Substitutions in an antibody Fv directed at the DEAF-1 SAND domain

A tyrosine, followed by two glycines in a lysine-flanked loop, lay at the centre of the site on the SAND domain of Drosophila melanogaster Deformed epidermal autoregulatory factor 1. All structures and changes in binding were computed predictions, and none was checked by experiment.

Target sequence: SENPSTQHNEVFQIRCKTTCAELYRSKLGSGGRGRCVKYKDKWHTPSEFEHVCGRGSSKDWKRSIKYGGKSLQSLIDEGTLT

Starting Fv: VH: QVQLVQSGAEVKKPGSSVKVSCKASGYTFTYYYMHWVRQAPGQGLEWMGIINPSLGDTYYNQRFKGRVTITADESTSTAYMELSSLRSEDTAVYYCARDADYNWALAYWGQGTLVTVSS VL: DIVMTQTPLSLSVTPGQPASISCRSSQSVLFGSYNNNLHWYLQKPGQSPQLLIYKGSNRASGVPDRFSGSGSGTDFTLKISRVEAEDVGVYYCMQSLTILYTFGQGTKLEIK

Modelled complex:
């Protein structure tokens, strides 16, 4: 039901539990180690953001963080995130 | 293609519970949230809650005061909504719905399950 | 909870004429500079809801271009440039800024 020609912006609105932030695609880095998530004017790795959103121990940011309906794992699998 | 197929209509007595199923196909079940929305006859849409099937975490509309339990079975790609302590005002069509791929709209909807609560 | 308020709650339109439905949220549903988390649905008689407009102004796949959405923040409008018989049903706005989604009350559109 989405427009299949939609370009993806550099900045994704992401959500982890009840917390929203901005993910900057170009800053993800190898293995997701880049400080690509901007939350309250501070930069986090995905694992750090997962901790900030209340996950306690950061075990699986690929499953806990989503952009729209898709997990970050799904975005990596399809090539939208690299 | 994404499909959400729900269990059939049910007639229930006040005080009992109902469990509605929603079988998903055409996508990787654990990659997406699943939502439940209900609609009483002649009334509007009321969001009930959400589950992350891969992690099991849930969030609920507080209007149900803990009467709603949403679960998911990864092995069968099926989400469930259970509503307990049924009242006549719980008579409604219950829908499962999934978010769109790249935005937070509810783009895919099940066919709905009518639950009738009457004595 | 973010409260979504639609006006009017019902409207009766001569075929071929325009229609307009307003949705106001109790707080802004804009995230960042451009992401309005406001969506429009049509529920035709006897059917499940179907997505019409996402993120304030984007038509979903297969939705005719006579449907358009506009607005930002707290005030949104759905317009139908020329109402057709198949447009009969109830229109809902929905916010998804938070994980706790909420719908407007619905606007019933009828042909007169």
């Amino acid at each position: 039901s989405e427009n299949p020609s939609t370009q993806h912006n550099e900045v994704f609105q992401i959500r982890c539990k009840t917390t929203c932030a901005e993910l900057y695609r170009s800053k993800l880095g190898s293995g997701g180690r880049g400080r690509c998530v901007k939350y309250k004017d501070k930069w986090h790795t995905p694992s750090e953001f997962e901790h900030v959103c209340g996950r306690g121990s950061s075990k699986d940011w690929k499953r806990s963080i989503k952009y729209g309906g898709k997990s970050l794992q799904s975005l990596i699998d399809e090539g939208t995130l690299t | 293609q994404v499909q959400l197929v729900q269990s059939g209509a049910e007639v229930k007595k006040p005080g009992s519970s109902v469990k509605v199923s929603c079988k998903a196909s055409g996508y990787t079940f654990t990659y997406y949230y699943m939502h439940w929305v209900r609609q009483a006859p002649g009334q509007g849409l009321e969001w009930m809650g959400i589950i992350n099937p891969s992690l099991g975490d849930t969030y609920y509309n507080q209007r149900f005061k803990g009467r709603v339990t949403i679960t998911a079975d990864e092995s069968t790609s099926t989400a469930y909504m259970e509503l307990s302590s049924l009242r006549s005002e719980d008579t409604a069509v219950y829908y499962c719905a999934r978010d769109a791929d790249y935005n937070w709209a509810l783009a895919y909807w099940g066919q709905g399950t009518l639950v009738t609560v009457s004595s | 909870d973010i409260v979504m308020t639609q006006t009017p709650l019902s409207l009766s339109v001569t075929p071929g004429q325009p229609a307009s439905i307003s949705c106001r949220s109790s707080q802004s549903v804009l995230f960042g500079s451009y992401n309005n988390n406001l969506h429009w649905y049509l529920q035709k008689p006897g059917q499940s809801p179907q997505l019409l407009i996402y993120k304030g102004s984007n038509r979903a796949s297969g939705v005719p271009d006579r449907f358009s959405g506009s607005g930002s923040g707290t005030d949104f409008t759905l317009k139908i440039s020329r109402v057709e018989a198949e447009d009969v049903g109830v229109y809902y706005c929905m916010q998804s800024l938070t994980i706790l989604y909420t719908f407007g009350q619905g606007t019933k559109l009828e042909i007169k």

Numbering is sequential along each chain. Antibody residues are marked VH or VL, and unmarked residues belong to the target. Each mutant was built on the baseline, the best design up to that point.

Mutant 1 combined VH Y31M, VH N52E and VL Y54H. VH Y31 had contacted K66, S71, Q73, S74 and D77, VH N52 had hydrogen-bonded to the R63 backbone, and VL Y54 had grazed N3. Predicted binding was essentially unchanged, and the baseline stood. VH E52 formed a salt bridge with K66 and VL H54 hydrogen-bonded to E2, but VH M31 held only S71 and S74, so gains and losses may have cancelled.

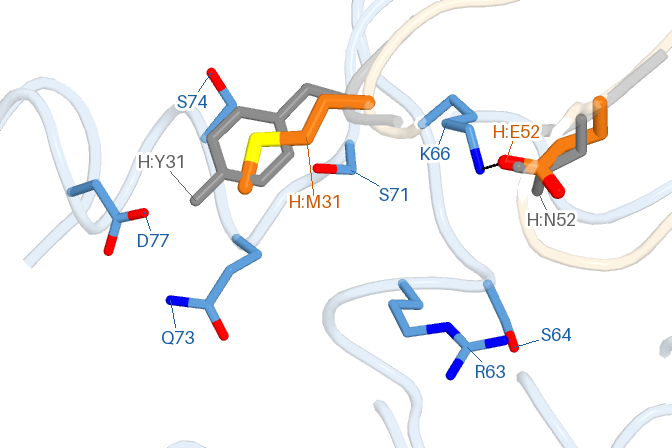
VH Y31M and VH N52E near R63, K66, S74 and D77, with old side chains gray, new ones orange and target residues blue. Only one of the repeated predictions is pictured each time, with dashes for its possible hydrogen bonds; the description keeps to bonds found in a majority of the models.

Mutant 2 carried VH L55Q, VL A60H and VL L97D. VH L55 had rested against R55, R63 and S64, VL A60 had no lasting contact, and the VL L97 backbone had hydrogen-bonded to R15. The set was predicted to leave binding much as before and was dropped. VH Q55 hydrogen-bonded to R55 and S64, perhaps offsetting lost packing against R63. VL D97 kept the backbone bond without forming a salt bridge.

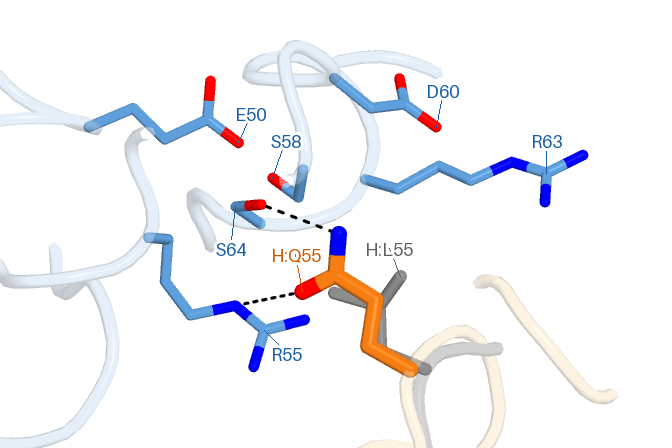
VH L55Q beside R55, R63 and S64.

Mutant 3 paired VH S54G with VL G32R, at positions that had only brushed R63 and E22, respectively. The pair was predicted to boost binding and became the baseline. VL R32 formed a salt bridge with E22, and VH N52 gained a hydrogen bond to K66. Glycine may have eased the CDR-H2 turn, but neither substitution was tested alone.

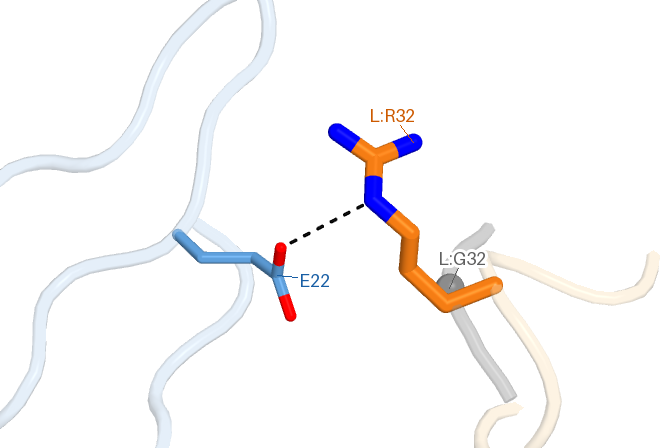
VL G32R beside E22.

Mutant 4 introduced VH L55E, VH D99G and VH W104Q. The leucine had lain against R55, R63 and S64, the aspartate against G69, and the tryptophan across Q13, R15 and K66 to G69. These substitutions were predicted to diminish binding and were discarded. VH Q104 reached only R15 and G68, suggesting that lost aromatic packing was costly. VH E55 paired with R55 but also approached the like-charged D60.

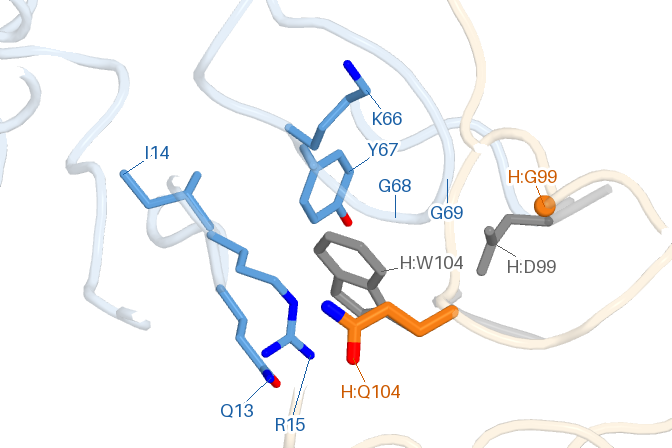
VH W104Q and VH D99G with Q13, R15 and K66 to G69.

Mutant 5 contained VH A100G and VL R32A. The alanine had skimmed G68 and G69, and the arginine had paired with E22. Little change in binding was predicted, so neither was kept. The E22 salt bridge vanished, while VH G100 made a backbone hydrogen bond with G68 and VH D101 paired with K70. Either these compensated or the E22 bridge mattered little.

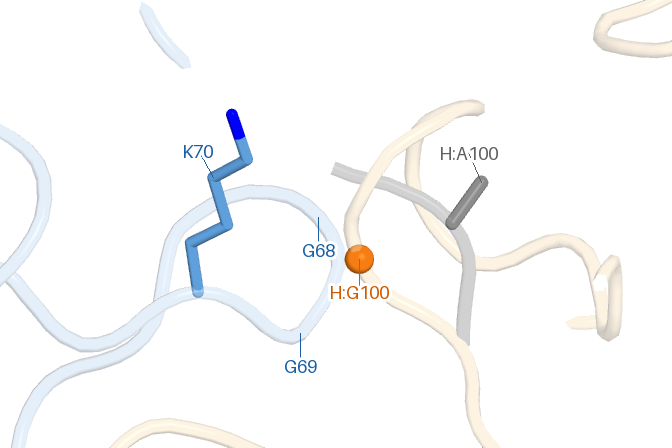
VH A100G beside G68, G69 and K70.

Mutant 6 brought together VH N52D, VL R32G and VL L97F. The asparagine had hydrogen-bonded to K66 and the R63 backbone, the arginine had paired with E22, and the leucine backbone had held R15. A boost in binding was predicted, making this the baseline. VH D52 formed a salt bridge with K66, VL F97 kept the backbone bond, and the E22 bridge was lost. Aspartate may have suited K66 better than the longer glutamate of mutant 1, although the accompanying substitutions differed.

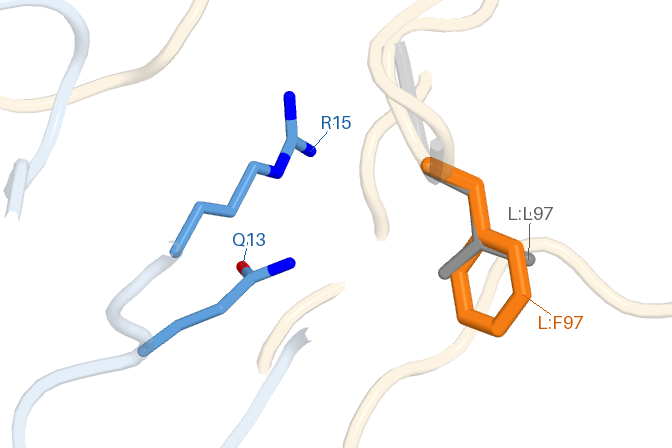
VL L97F near Q13 and R15.

Mutant 7 joined VH A100G to VH A105S. The first alanine had grazed G68, and the second had no persistent target contact. This was predicted to boost binding slightly, and both were carried forward. VH G100 made a backbone hydrogen bond with G68 and VH N103 bonded to Y67, while VH Y102 lost its packing and VH S105 stayed unengaged. Removing a methyl group may have let the two backbones fit more closely.

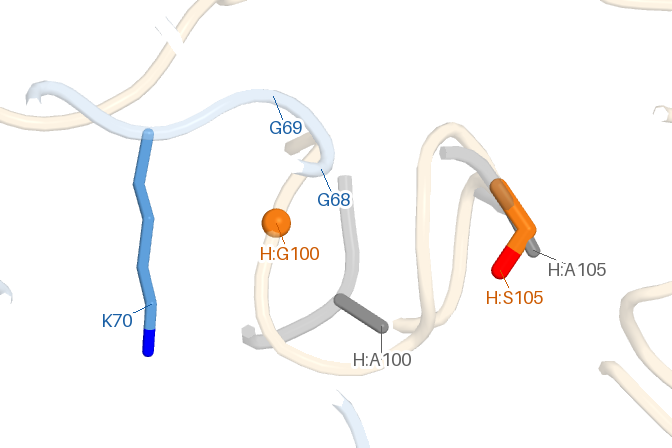
VH A100G and VH A105S with G68, G69 and K70.

Mutant 8 comprised VH Y102I, VH W104H and VL S96D. The tyrosine had no stable partner, the tryptophan had covered Q13 to R15 and K66 to G69, and the serine backbone had bonded to R15. Predicted binding diminished, and the baseline was retained. VH I102 met Y67 and VL D96 kept the backbone bond, but VH H104 disengaged, its ring possibly too small to span strand and loop.

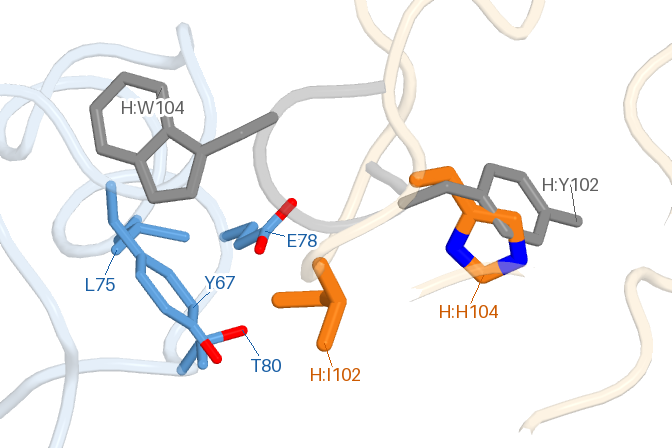
VH W104H and VH Y102I with Y67, L75 and E78, the old binder overlaid on the new pose.

Mutant 9 bore VH G54S, VH G100A and VL Y101R. The glycines had made backbone hydrogen bonds to R63 and G68, respectively, and the tyrosine had brushed R15. The combination was predicted to diminish binding and was set aside. Both bonds disappeared, and VL R101 placed a positive charge near R15. Any of these could have contributed.

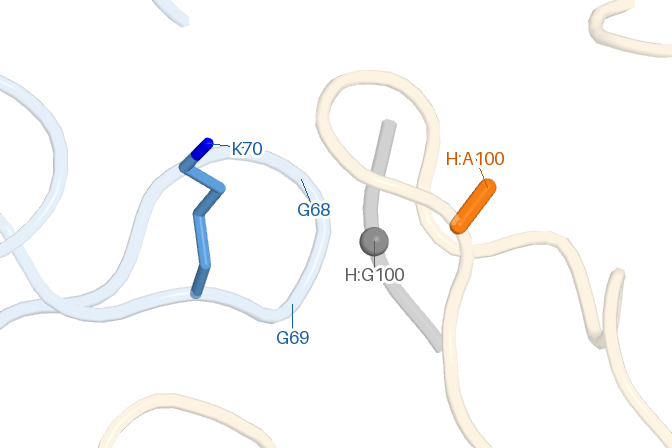
VH G100A beside G68, G69 and K70.

Mutant 10 combined VH G54Q, VH N103T and VL Y54W. The glycine backbone had bonded to R63 and the asparagine to Y67, while the tyrosine had no regular contact. It was predicted to diminish binding sharply and was not kept. VH Q54 leaned on R63 without the bond, VH T103 moved to E2, and VL W54 engaged S1 to N3. Contacts with the target's N-terminus may have been poor replacements for those lost in the central site.

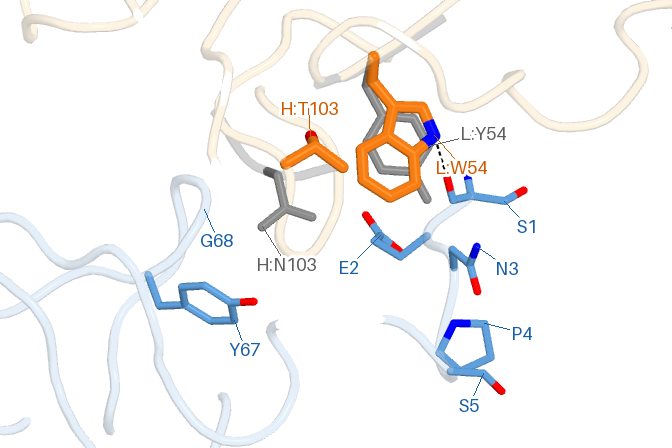
VL Y54W and VH N103T with S1 to S5, Y67 and G68.

Mutant 11 carried VH G100S, VL N35G and VL N37Y. The glycine had bonded to the G68 backbone, and both asparagines had contacted Q13. Predicted binding held roughly level, leaving the baseline in place. VH S100 hydrogen-bonded to the G68 backbone, VL G35 lost contact, and VL Y37 settled against R15, possibly balancing the losses at Q13.

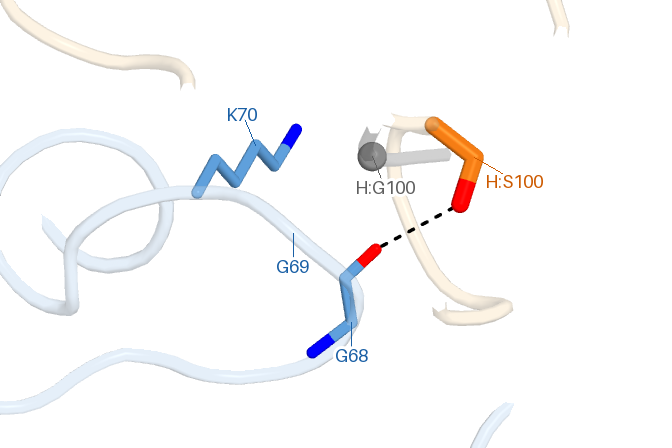
VH G100S beside G68, G69 and K70.

Mutant 12 paired VL F31L with VL Y54I. The phenylalanine had covered strand residues Q13, C20, A21 and E22, whereas the tyrosine had been unengaged. Binding was predicted to diminish greatly, and both were rejected. VL L31 reached only Q13, and VL I54 grazed S5. Losing a flat ring over the strands was a plausible cause, although VL position 54 also changed in mutant 10 and may have contributed indirectly.

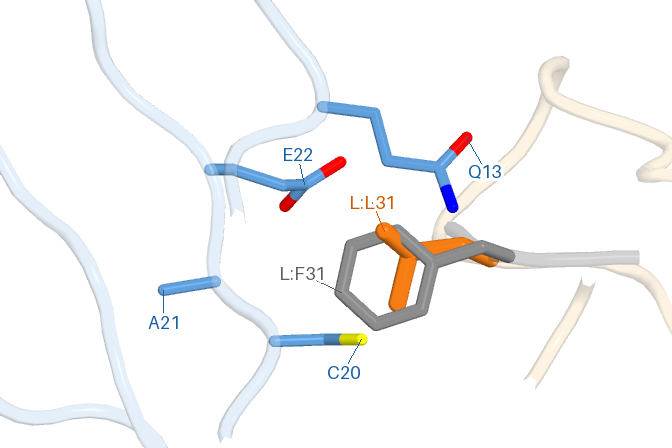
VL F31L with Q13, C20, A21 and E22.

Mutant 13 introduced VH L55M, VH N103T and VH W104E. The leucine had touched R55, R63 and S64, the asparagine had bonded to Y67, and the tryptophan had spanned strand and loop. The trio was predicted to diminish binding and was dropped. VH M55 kept the same partners, but VH T103 lost Y67. VH E104 touched G68 and formed a salt bridge with R15, apparently too little to replace the ring's packing.

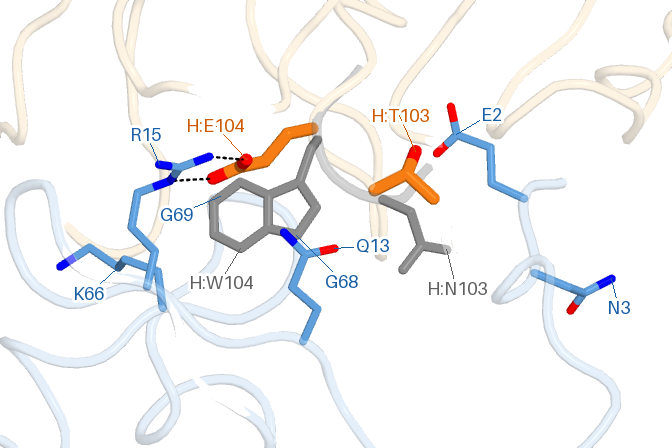
VH W104E and VH N103T with E2, Q13, R15 and G68.

Mutant 14 contained VH G100S and VH W104Y. Both old residues had bonded to the G68 backbone, and the tryptophan had covered Q13 to R15 and K66 to G69. No appreciable shift in binding was predicted, and the baseline remained. VH S100 only skimmed the loop, but VH Y104 preserved most of the packing and hydrogen-bonded to the Q13 and G68 backbones, suggesting that another large aromatic could serve.

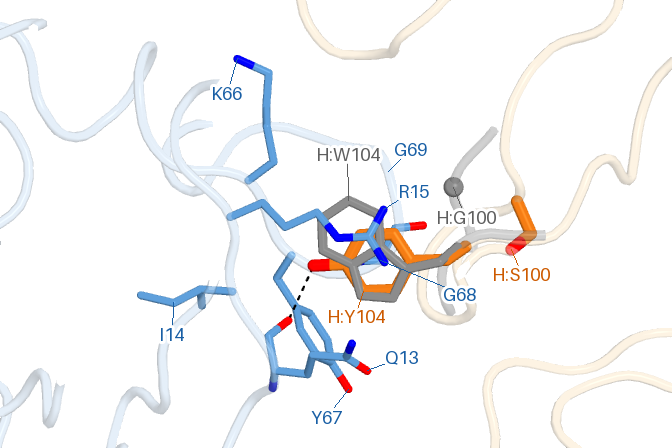
VH W104Y and VH G100S with Q13, R15 and K66 to G69.

Mutant 15 comprised VH D99N, VH W104Y and VL G32R. The aspartate had rested on G69, the tryptophan had bridged strand and loop, and the glycine had grazed E22. This was predicted to diminish binding and was not adopted. VH N99 still met G69 and VL R32 paired with E22, but VH Y104 no longer reached Y67 or G69 as it had in mutant 14. VH D99 may therefore have helped to shape CDR-H3, though its own target contact did not explain the difference.

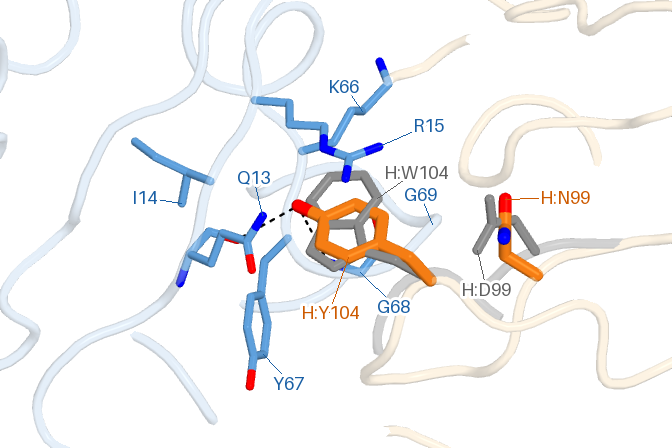
VH W104Y and VH D99N with Q13, R15, Y67, G68 and G69.

The best design overall was mutant 7, which differed from the start by VH N52D, VH S54G, VH A100G, VH A105S and VL L97F. Together these were predicted to boost binding greatly, and the interface was modelled with confidence.

Final Fv: VH: QVQLVQSGAEVKKPGSSVKVSCKASGYTFTYYYMHWVRQAPGQGLEWMGIIDPGLGDTYYNQRFKGRVTITADESTSTAYMELSSLRSEDTAVYYCARDGDYNWSLAYWGQGTLVTVSS VL: DIVMTQTPLSLSVTPGQPASISCRSSQSVLFGSYNNNLHWYLQKPGQSPQLLIYKGSNRASGVPDRFSGSGSGTDFTLKISRVEAEDVGVYYCMQSFTILYTFGQGTKLEIK

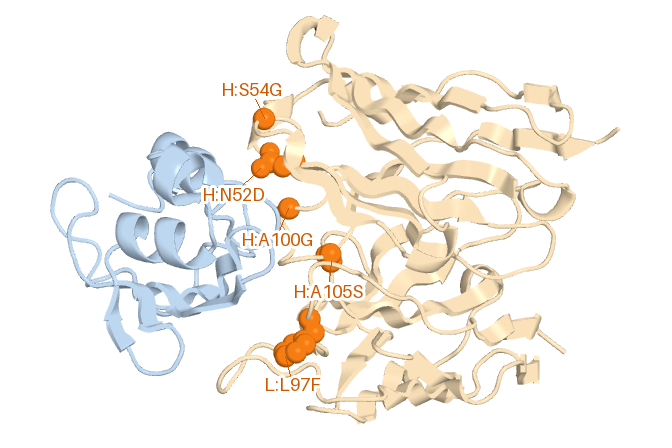
The final complex, with the target pale blue, the binder pale orange and side chains that differ from the start as orange spheres.

The predictions favored an interface anchored by aromatic rings: tryptophan, or possibly tyrosine, at VH 104 between the Q13 to R15 strand and the K66 to G69 loop, and phenylalanine at VL 31 over Q13 and C20 to E22. Around them, VH D52, VH D57 and VH D101 paired with K66, R55 and K70, respectively. Glycines at VH 54 and VH 100 allowed backbone hydrogen bonds to R63 and G68, with serine tolerated at the latter, and VL 97 held R15 through its backbone with every side chain tried.

Because substitutions came in groups, individual roles remained inferences. The predictions nonetheless argued against smaller or non-aromatic residues at the two anchors, replacing VH D99, placing positive charge beside R15, and trading central contacts for the target's N-terminus. They gave no sign that an added salt bridge could make up for lost aromatic packing.